# Nanobody substitutions at a strand-and-loop surface of PqqD

The target is pyrroloquinoline quinone biosynthesis protein PqqD from Methylacidiphilum caldifontis. The site mixes aliphatic and aromatic side chains with charged ones, so a binder has to cover greasy surface without stranding a charge away from water or a partner. All structures and binding changes here are predictions of a computational model, not observations.

Target sequence: MDVEMVNRVEIPDWICYERIDNEIIMVDPTTWQYYKLDNYGAVLWEKLVALKGDVKALKNWVFEHFEADPQQMGKDIDLFIQRLVENGILVKPEVEKNPSFQG

Starting nanobody sequence: EVQLLESGGGLVQAGDSLRLSCAASGRTDDIALFGWFRQAPGKEREFVAAINVPKEKTYYADSVKGRFTISRDNAKNTVYLQMNSLKPEDTAIYYCAALVISYDLKIGPMVVKIYWGQGTQVTVSS

Backbone model:
Amino acid sequence: MDVEMVNRVEIPDWICYERIDNEIIMVDPTTWQYYKLDNYGAVLWEKLVALKGDVKALKNWVFEHFEADPQQMGKDIDLFIQRLVENGILVKPEVEKNPSFQG
Amino acid sequence: EVQLLESGGGLVQAGDSLRLSCAASGRTDDIALFGWFRQAPGKEREFVAAINVPKEKTYYADSVKGRFTISRDNAKNTVYLQMNSLKPEDTAIYYCAALVISYDLKIGPMVVKIYWGQGTQVTVSS
Repeated sequence: MDVEMVNRVEIPDWICYERIDNEIIMVDPTTWQYYKLDNYGAVLWEKLVALKGDVKALKNWVFEHFEADPQQMGKDIDLFIQRLVENGILVKPEVEKNPSFQG
Repeated sequence: EVQLLESGGGLVQAGDSLRLSCAASGRTDDIALFGWFRQAPGKEREFVAAINVPKEKTYYADSVKGRFTISRDNAKNTVYLQMNSLKPEDTAIYYCAALVISYDLKIGPMVVKIYWGQGTQVTVSS
């Protein structure tokens, strides 16, 4: 599996999300498709939002606050980011914006 | 369970205004999002407008932005769609929808359910 590493992402203004207990429901308000983040994913999401999309800072924070193999944790975060980008929840900066010039 | 009842549709001429209403009843406490969708004959249902209940942020399809306004009366559990400067291409059945996110401590998992009204016809003649 080829996991793309990125240092920053953009969090679109249109994302509607709510935390309920230890999970997050994220809804595209225009399609009403939804995604659920489990406990770990919810923590990652909220911290990524607080860090304004700085993935490198997110990895450093996770490394400092969780007891796990740093290499595996970094890979898990890269997969988390990649899946959210693939679902249109996160946007990669600059490189992925060229195809349309409208958005 | 949530029940939605639309009203306010009708036949109007291009340039006219209409106001649609959607009254929600039942277990309305967990509604996270209200919205309006529409379906013209032979076409798929398309998004029109939505309002996030906790934050009251609004969202609009590009085709209606600036002409339609979604709003909500929390005391009445009613959502409205003010439709100004109507065009023949706005002709459709308009559906109210509510997205409910609930967490049942006995069951545990989060449940997302979307409730739909029966629809109200809007016809805009040229």

Numbering is sequential along each chain and follows no antibody scheme. In the starting model, binder Leu33, Phe37, Ala97, Leu99 and Ile114 gather around target Trp32. The binder's CDR3 lies across the target's strand residues Ile20, Ile25 and Tyr34, while its CDR2 and framework meet the target's loop residues Trp14, Pro29 and Thr30. Each design is built on the reference, meaning the best design so far, and compared with it.

Design 1. The binder bearing G35E in CDR1 and Y59F in CDR2 is predicted to engage the target less tightly than the reference does. In the reference, binder Gly35 grazes target Trp32, and binder Tyr59 rests against target Trp14 and Pro29. The variant has no reliable pose, so its contacts are unknown. Glutamate adds bulk and charge near an indole ring, while phenylalanine only removes a hydroxyl, but this design cannot separate their effects. Neither is kept.

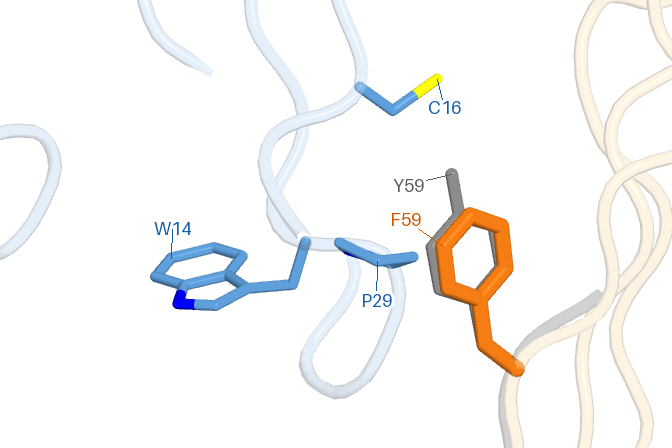
Y59F, with the variant laid onto the earlier design's pose, showing the old side chain in gray, the new one in orange and target Trp14, Cys16 and Pro29 in blue. Each close-up shows one of several predicted models, with close polar atoms joined by dashes; only those that persist from model to model count as bonds in the text.

Design 2. P54M in CDR2 leaves the binder about equally good in the prediction. Proline and methionine both only brush target Glu18, although binder Leu33 picks up a contact with target Val27. The longer hydrophobic chain apparently finds little to cover beside this acidic residue. Pro54 stays.

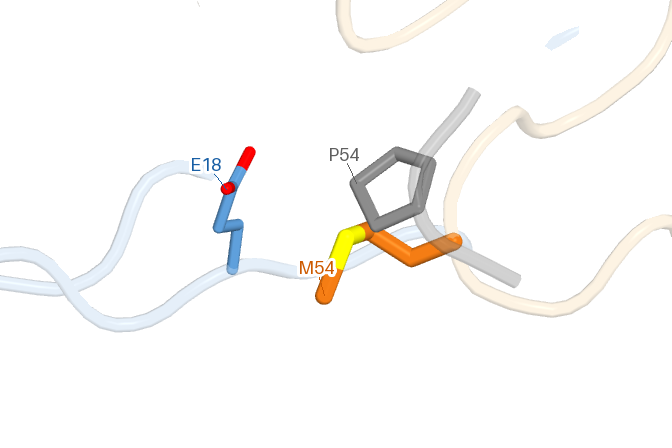
P54M beside target Glu18.

Design 3. If I101Q is applied to CDR3, binding is expected to go down. Binder Ile101 lies against target Ile20 and Ile25, and with glutamine the model finds no dependable pose. The likely cost is trading a branched hydrocarbon for a polar amide, which these isoleucines cannot hydrogen-bond through their side chains. Ile101 stays.

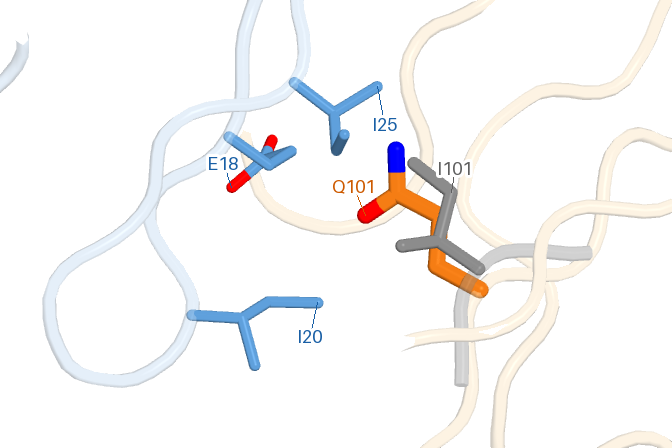
I101Q with target Glu18, Ile20 and Ile25.

Design 4. The computed effect of A50R in CDR2 on binding is unfavorable. Binder Ala50 sits at the edge of contact with target Pro29 and Trp32, and the arginine variant cannot be placed with confidence. A long, charged side chain may simply not fit where a methyl group does. The reference is unchanged.

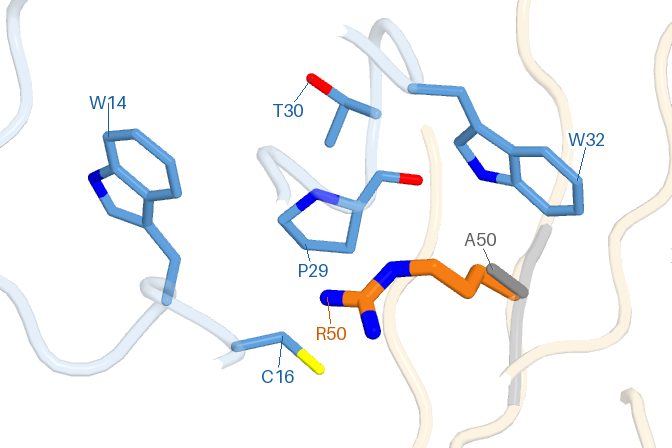
A50R, laid onto the earlier design's pose, near target Trp14, Cys16, Pro29, Thr30 and Trp32.

Design 5. The predicted outcome of P109S in CDR3 is a large improvement in engagement. Binder Pro109 has no lasting target contact, whereas serine hydrogen-bonds to target Glu23 and Lys36. The backbone of neighboring binder Met110 also gains a hydrogen bond to target Glu23. A hydroxyl can both donate and accept, which suits an acid and an amine close together, and removing the proline ring may let the loop settle closer. This design becomes the reference.

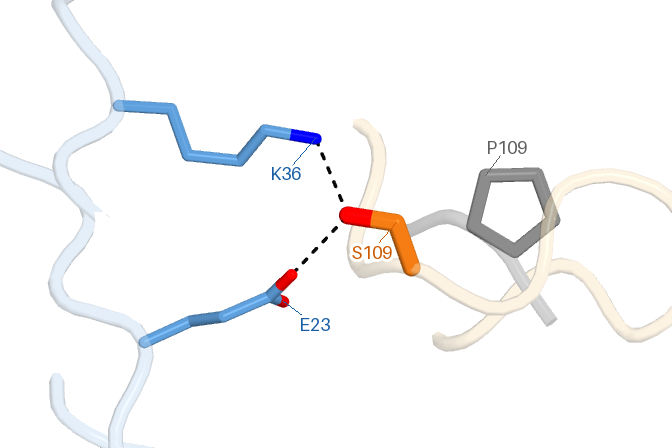
P109S with target Glu23 and Lys36.

Design 6. The next change is S109R in CDR3, and the model judges it destabilizing for binding. The serine's hydrogen bonds to target Glu23 and Lys36 give way to a glancing contact with that lysine, and binder Met110 loses its backbone bond to target Glu23. Arginine might seem a natural partner for glutamate, but it is probably too long for this spot and brings positive charge toward the lysine. Ser109 stays.

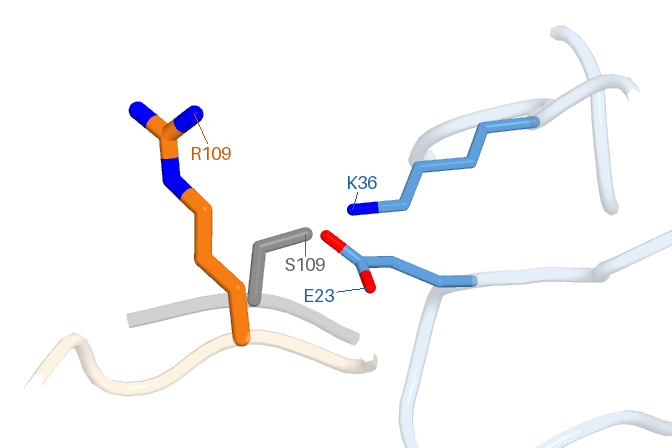
S109R with target Glu23 and Lys36.

Design 7. The binder bearing N52L in CDR2 is modelled as engaging the target about as tightly as the reference does. Binder Asn52 touches target Cys16 in the starting model but has no consistent contact in the present reference. Leucine settles against that cysteine, a reasonable nonpolar pairing that brings no clear gain. It is not carried forward.

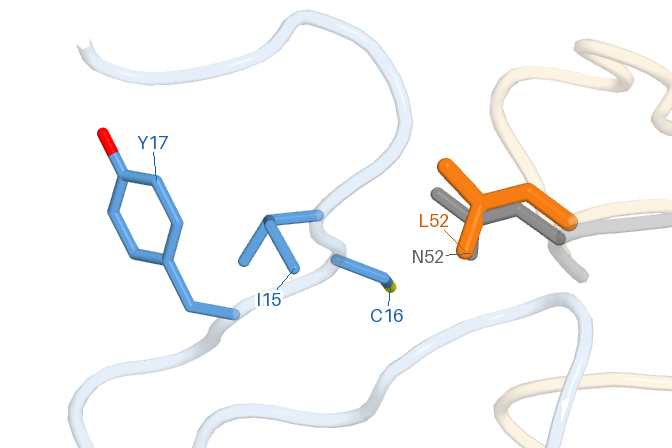
N52L near target Ile15, Cys16 and Tyr17.

Design 8. M110A in CDR3 makes for a stronger predicted binder. Binder Met110 leans on target Glu23 and Ile25, while alanine meets target Ile20 and Ile25. Backbone hydrogen bonds to target Glu23 and Lys36 are present with either residue. In addition, binder Ile101 regains contact with target Ile20, and binder Tyr103 reaches target Asp21. The smaller side chain seems to let the whole loop seat better. This design becomes the reference.

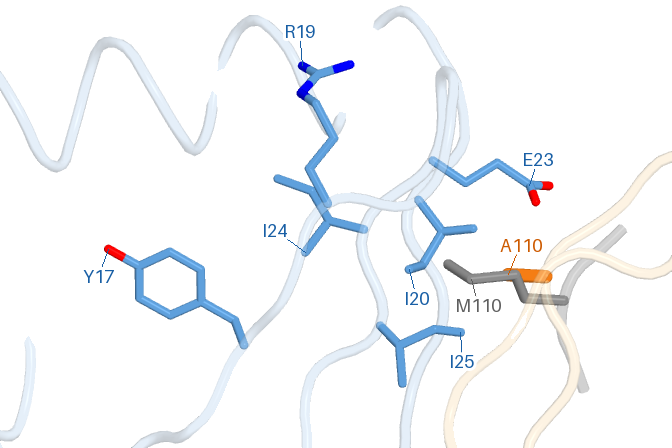
M110A among target residues including Ile20, Glu23 and Ile25.

Design 9. If G35F in CDR1 and I101L in CDR3 are applied together, predicted binding falls sharply. No trustworthy pose remains to compare with the light touch of binder Gly35 on target Trp32, or the fit of binder Ile101 against target Ile20 and Ile25. Phenylalanine may crowd the space near the tryptophan, and leucine keeps the hydrophobicity but moves the branch point. Either could be responsible, and both are dropped.

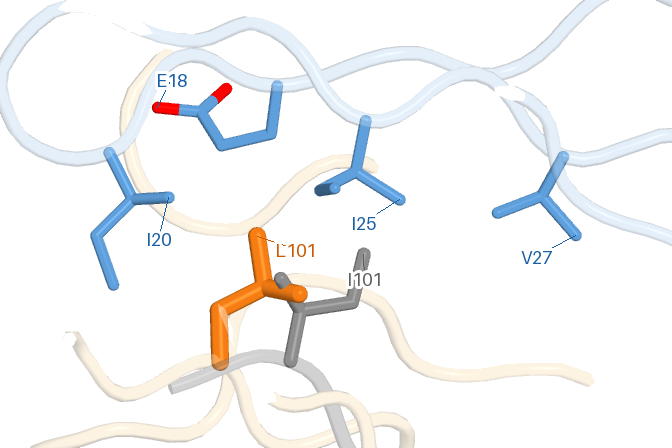
I101L with target Glu18, Ile20, Ile25 and Val27.

Design 10. The computed effect of S109H with V112L, both in CDR3, is strongly unfavorable. Histidine keeps the serine's hydrogen bond to target Lys36 but loses the one to target Glu23. Leucine at binder position 112 covers target Ile25 and Tyr34, as valine does. The lost bond fits the idea that position 109 needs a small polar group, though the extra bulk at 112 may contribute. Neither is kept.

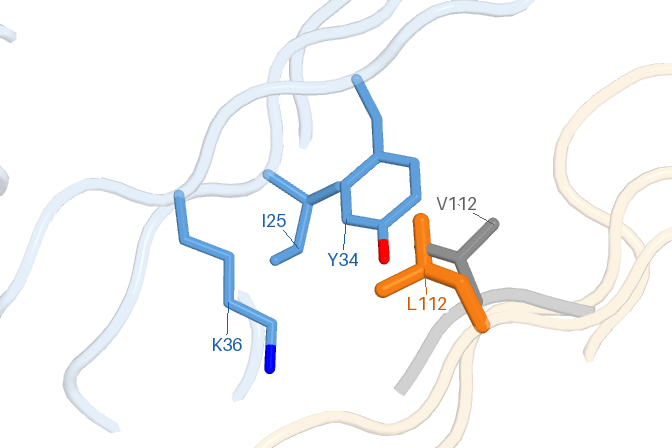
V112L with target Ile25, Tyr34 and Lys36.

Design 11. The predicted outcome of V100T with A110E, both in CDR3, is a loss of engagement. Binder position 100 has no stable target contact as valine or threonine. Glutamate at 110 still touches target Ile20 and Ile25 and keeps the backbone bond to target Lys36, but it loses the bond to target Glu23 and puts a like charge beside it. Binder Tyr103 lets go of target Ile20 and Asp21, and binder Leu33 of target Val27. Repulsion is a plausible cause, although an indirect effect of the threonine is not excluded. The reference stands.

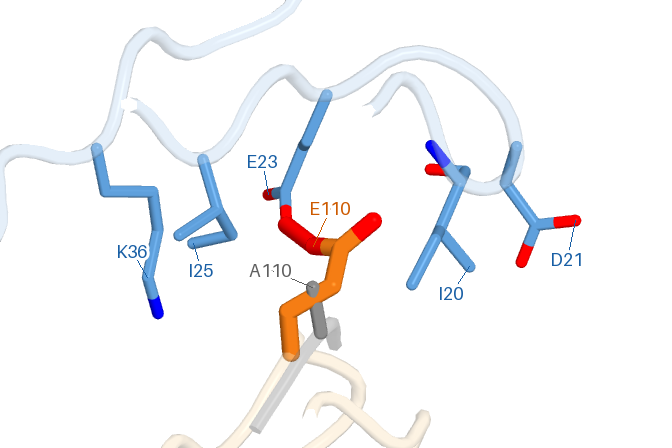
A110E with target Ile20, Asp21, Glu23, Ile25 and Lys36.

Design 12. The change is A97Y, at the base of CDR3, and the model judges it strongly destabilizing for binding. Tyrosine keeps the alanine's contact with target Trp32 and adds a hydrogen bond to the backbone of target Pro29. Binder Leu33, Phe47 and Asn52 also gain contacts, with target Cys16, Pro29 and Glu18 respectively. However, binder Leu33 and Leu99 both lose target Trp32. The large ring probably pries apart the cluster around the tryptophan, at a cost the new contacts do not repay. Ala97 stays.

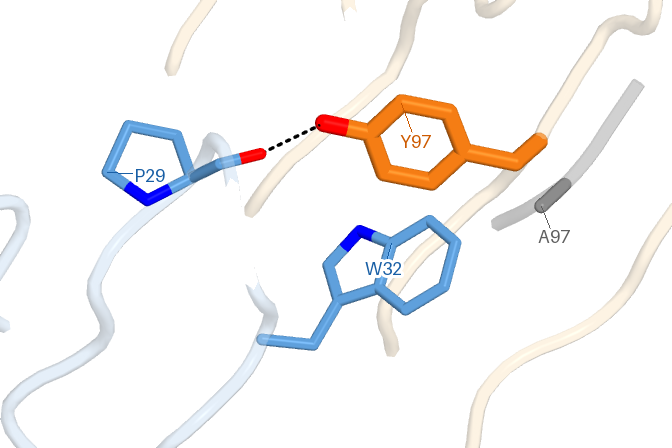
A97Y with target Pro29 and Trp32.

Design 13. The binder bearing L33F in CDR1 and V112L in CDR3 is predicted to hold the target less tightly than the reference does. Phenylalanine retains the contacts of binder Leu33 with target Val27, Pro29 and Trp32 and adds target Cys16. Position 112 again stays against target Ile25 and Tyr34. Hydrogen bonds appear from binder Lys57 to the backbone of target Asp13 and from binder Tyr103 to target Asp21. These contacts do not explain the loss. V112L is shared with design 10 but is not isolated in either, and both substitutions are dropped.

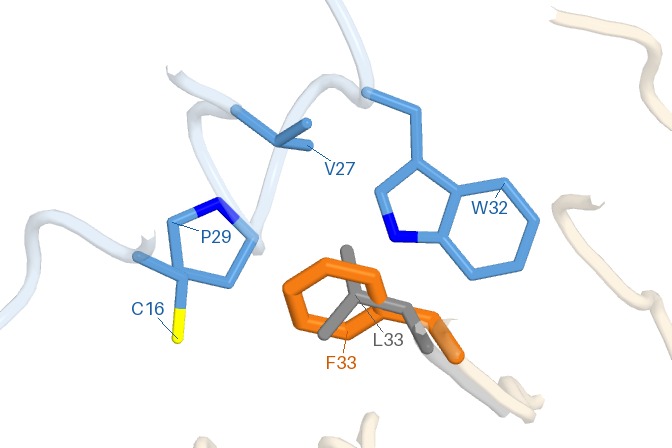
L33F with target Cys16, Val27, Pro29 and Trp32.

Design 14. A32F in CDR1 with K57R in CDR2 leaves the binder stronger in the prediction. Binder Ala32 only skims target Glu18, whereas phenylalanine spreads over target Cys16, Tyr17, Glu18 and Val27. Position 57 remains marginal, with lysine grazing target Asp13 and Trp14 and arginine only the aspartate. A ring covering previously unused strand surface is the likelier source of the gain, though the substitutions are not tested apart. Both pass into the new reference.

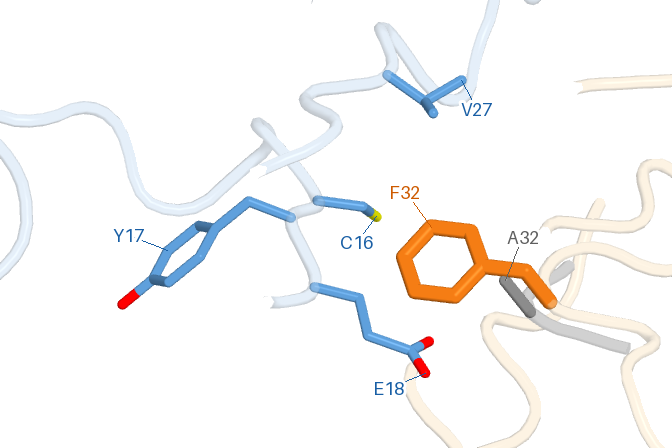
A32F with target Cys16, Tyr17, Glu18 and Val27.

Design 15. If N52L is applied to CDR2 of this reference, binding is expected to stay roughly flat. Binder Asn52 now touches target Cys16, and leucine does the same. Together with design 7, this suggests that the position cares little whether it holds an amide or a hydrocarbon of similar size. Asn52 stays.

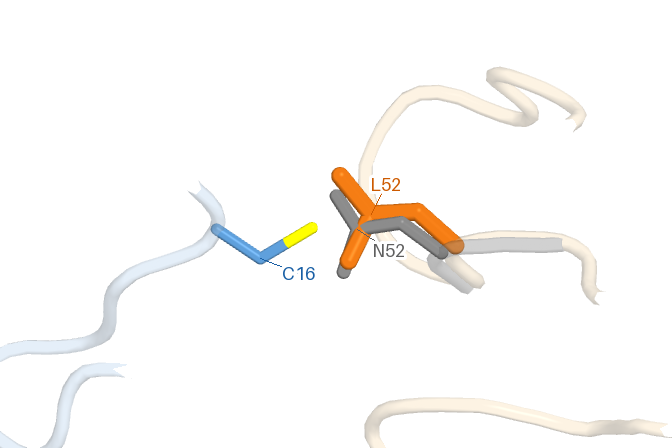
N52L beside target Cys16.

Design 16. The computed effect of Y59F alone, in CDR2, is essentially null. Both rings lie against target Trp14, Cys16 and Pro29, so the hydroxyl appears dispensable. This points to G35E as the likelier problem in design 1, although the background has changed since then. Tyr59 stays.

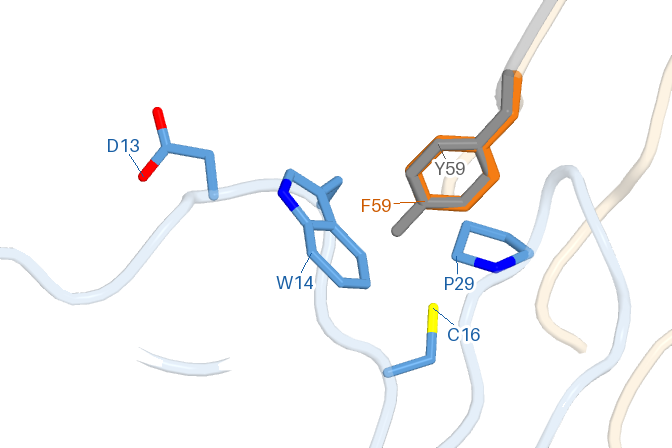
Y59F with target Asp13, Trp14, Cys16 and Pro29.

Design 17. The predicted outcome of F34W in CDR1 is no appreciable change in engagement. Either aromatic residue makes only faint contact with target Trp32. This side chain probably points mostly into the nanobody's own core, where a larger ring would offer the target little. Phe34 stays.

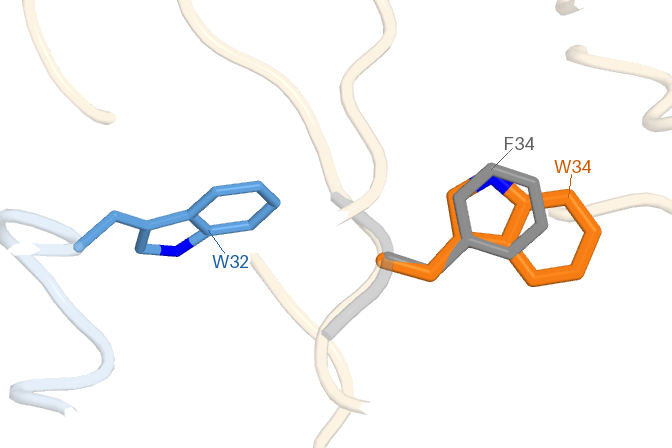
F34W near target Trp32.

The best overall is design 14, which carries A32F, K57R, P109S and M110A. It is predicted to bind far better than the starting nanobody, and its modelled interface is moderately confident.

Final nanobody sequence: EVQLLESGGGLVQAGDSLRLSCAASGRTDDIFLFGWFRQAPGKEREFVAAINVPKERTYYADSVKGRFTISRDNAKNTVYLQMNSLKPEDTAIYYCAALVISYDLKIGSAVVKIYWGQGTQVTVSS

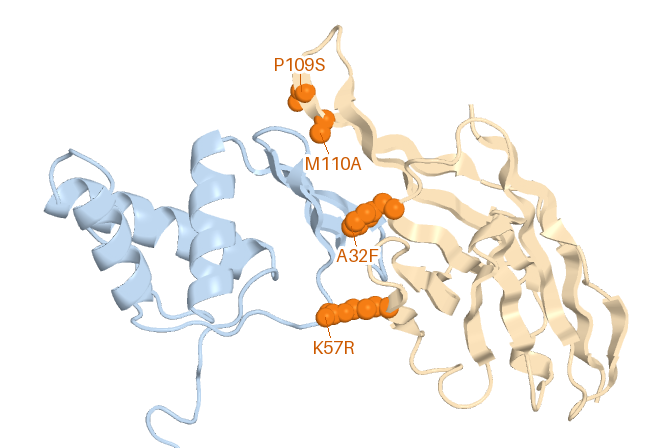
The whole final complex, with the target in pale blue, the binder in pale orange and the side chains that differ from the start as orange spheres.

The predictions favor a close-fitting hydrophobic face with a small polar anchor. Target Trp32 is held by binder Leu33, Phe37, Leu99, Ile114 and a small Ala97. Target Ile20, Ile25 and Tyr34 are covered by the compact aliphatic side chains of binder Ile101, Ala110 and Val112, with binder Tyr103 alongside. Target Glu23 and Lys36 are best met by serine at binder position 109 and the backbone of 110. Aromatic rings suit binder position 32, over target Cys16 and Val27, and position 59, against target Trp14 and Pro29. Binder positions 34, 52 and 54 tolerate the substitutions tried without benefiting.

The predictions argue against a bulky residue at binder position 97, arginine at 50 or 109, and a polar amide at 101. With less certainty, because these come only in pairs, they also disfavor replacing Gly35, enlarging Leu33 or Val112, putting leucine at 101 or histidine at 109, and placing an acid at 110 beside target Glu23. Added contacts alone are a poor guide, and the favored designs are those that preserve the fit around target Trp32 and the hydrogen bonds to target Glu23 and Lys36.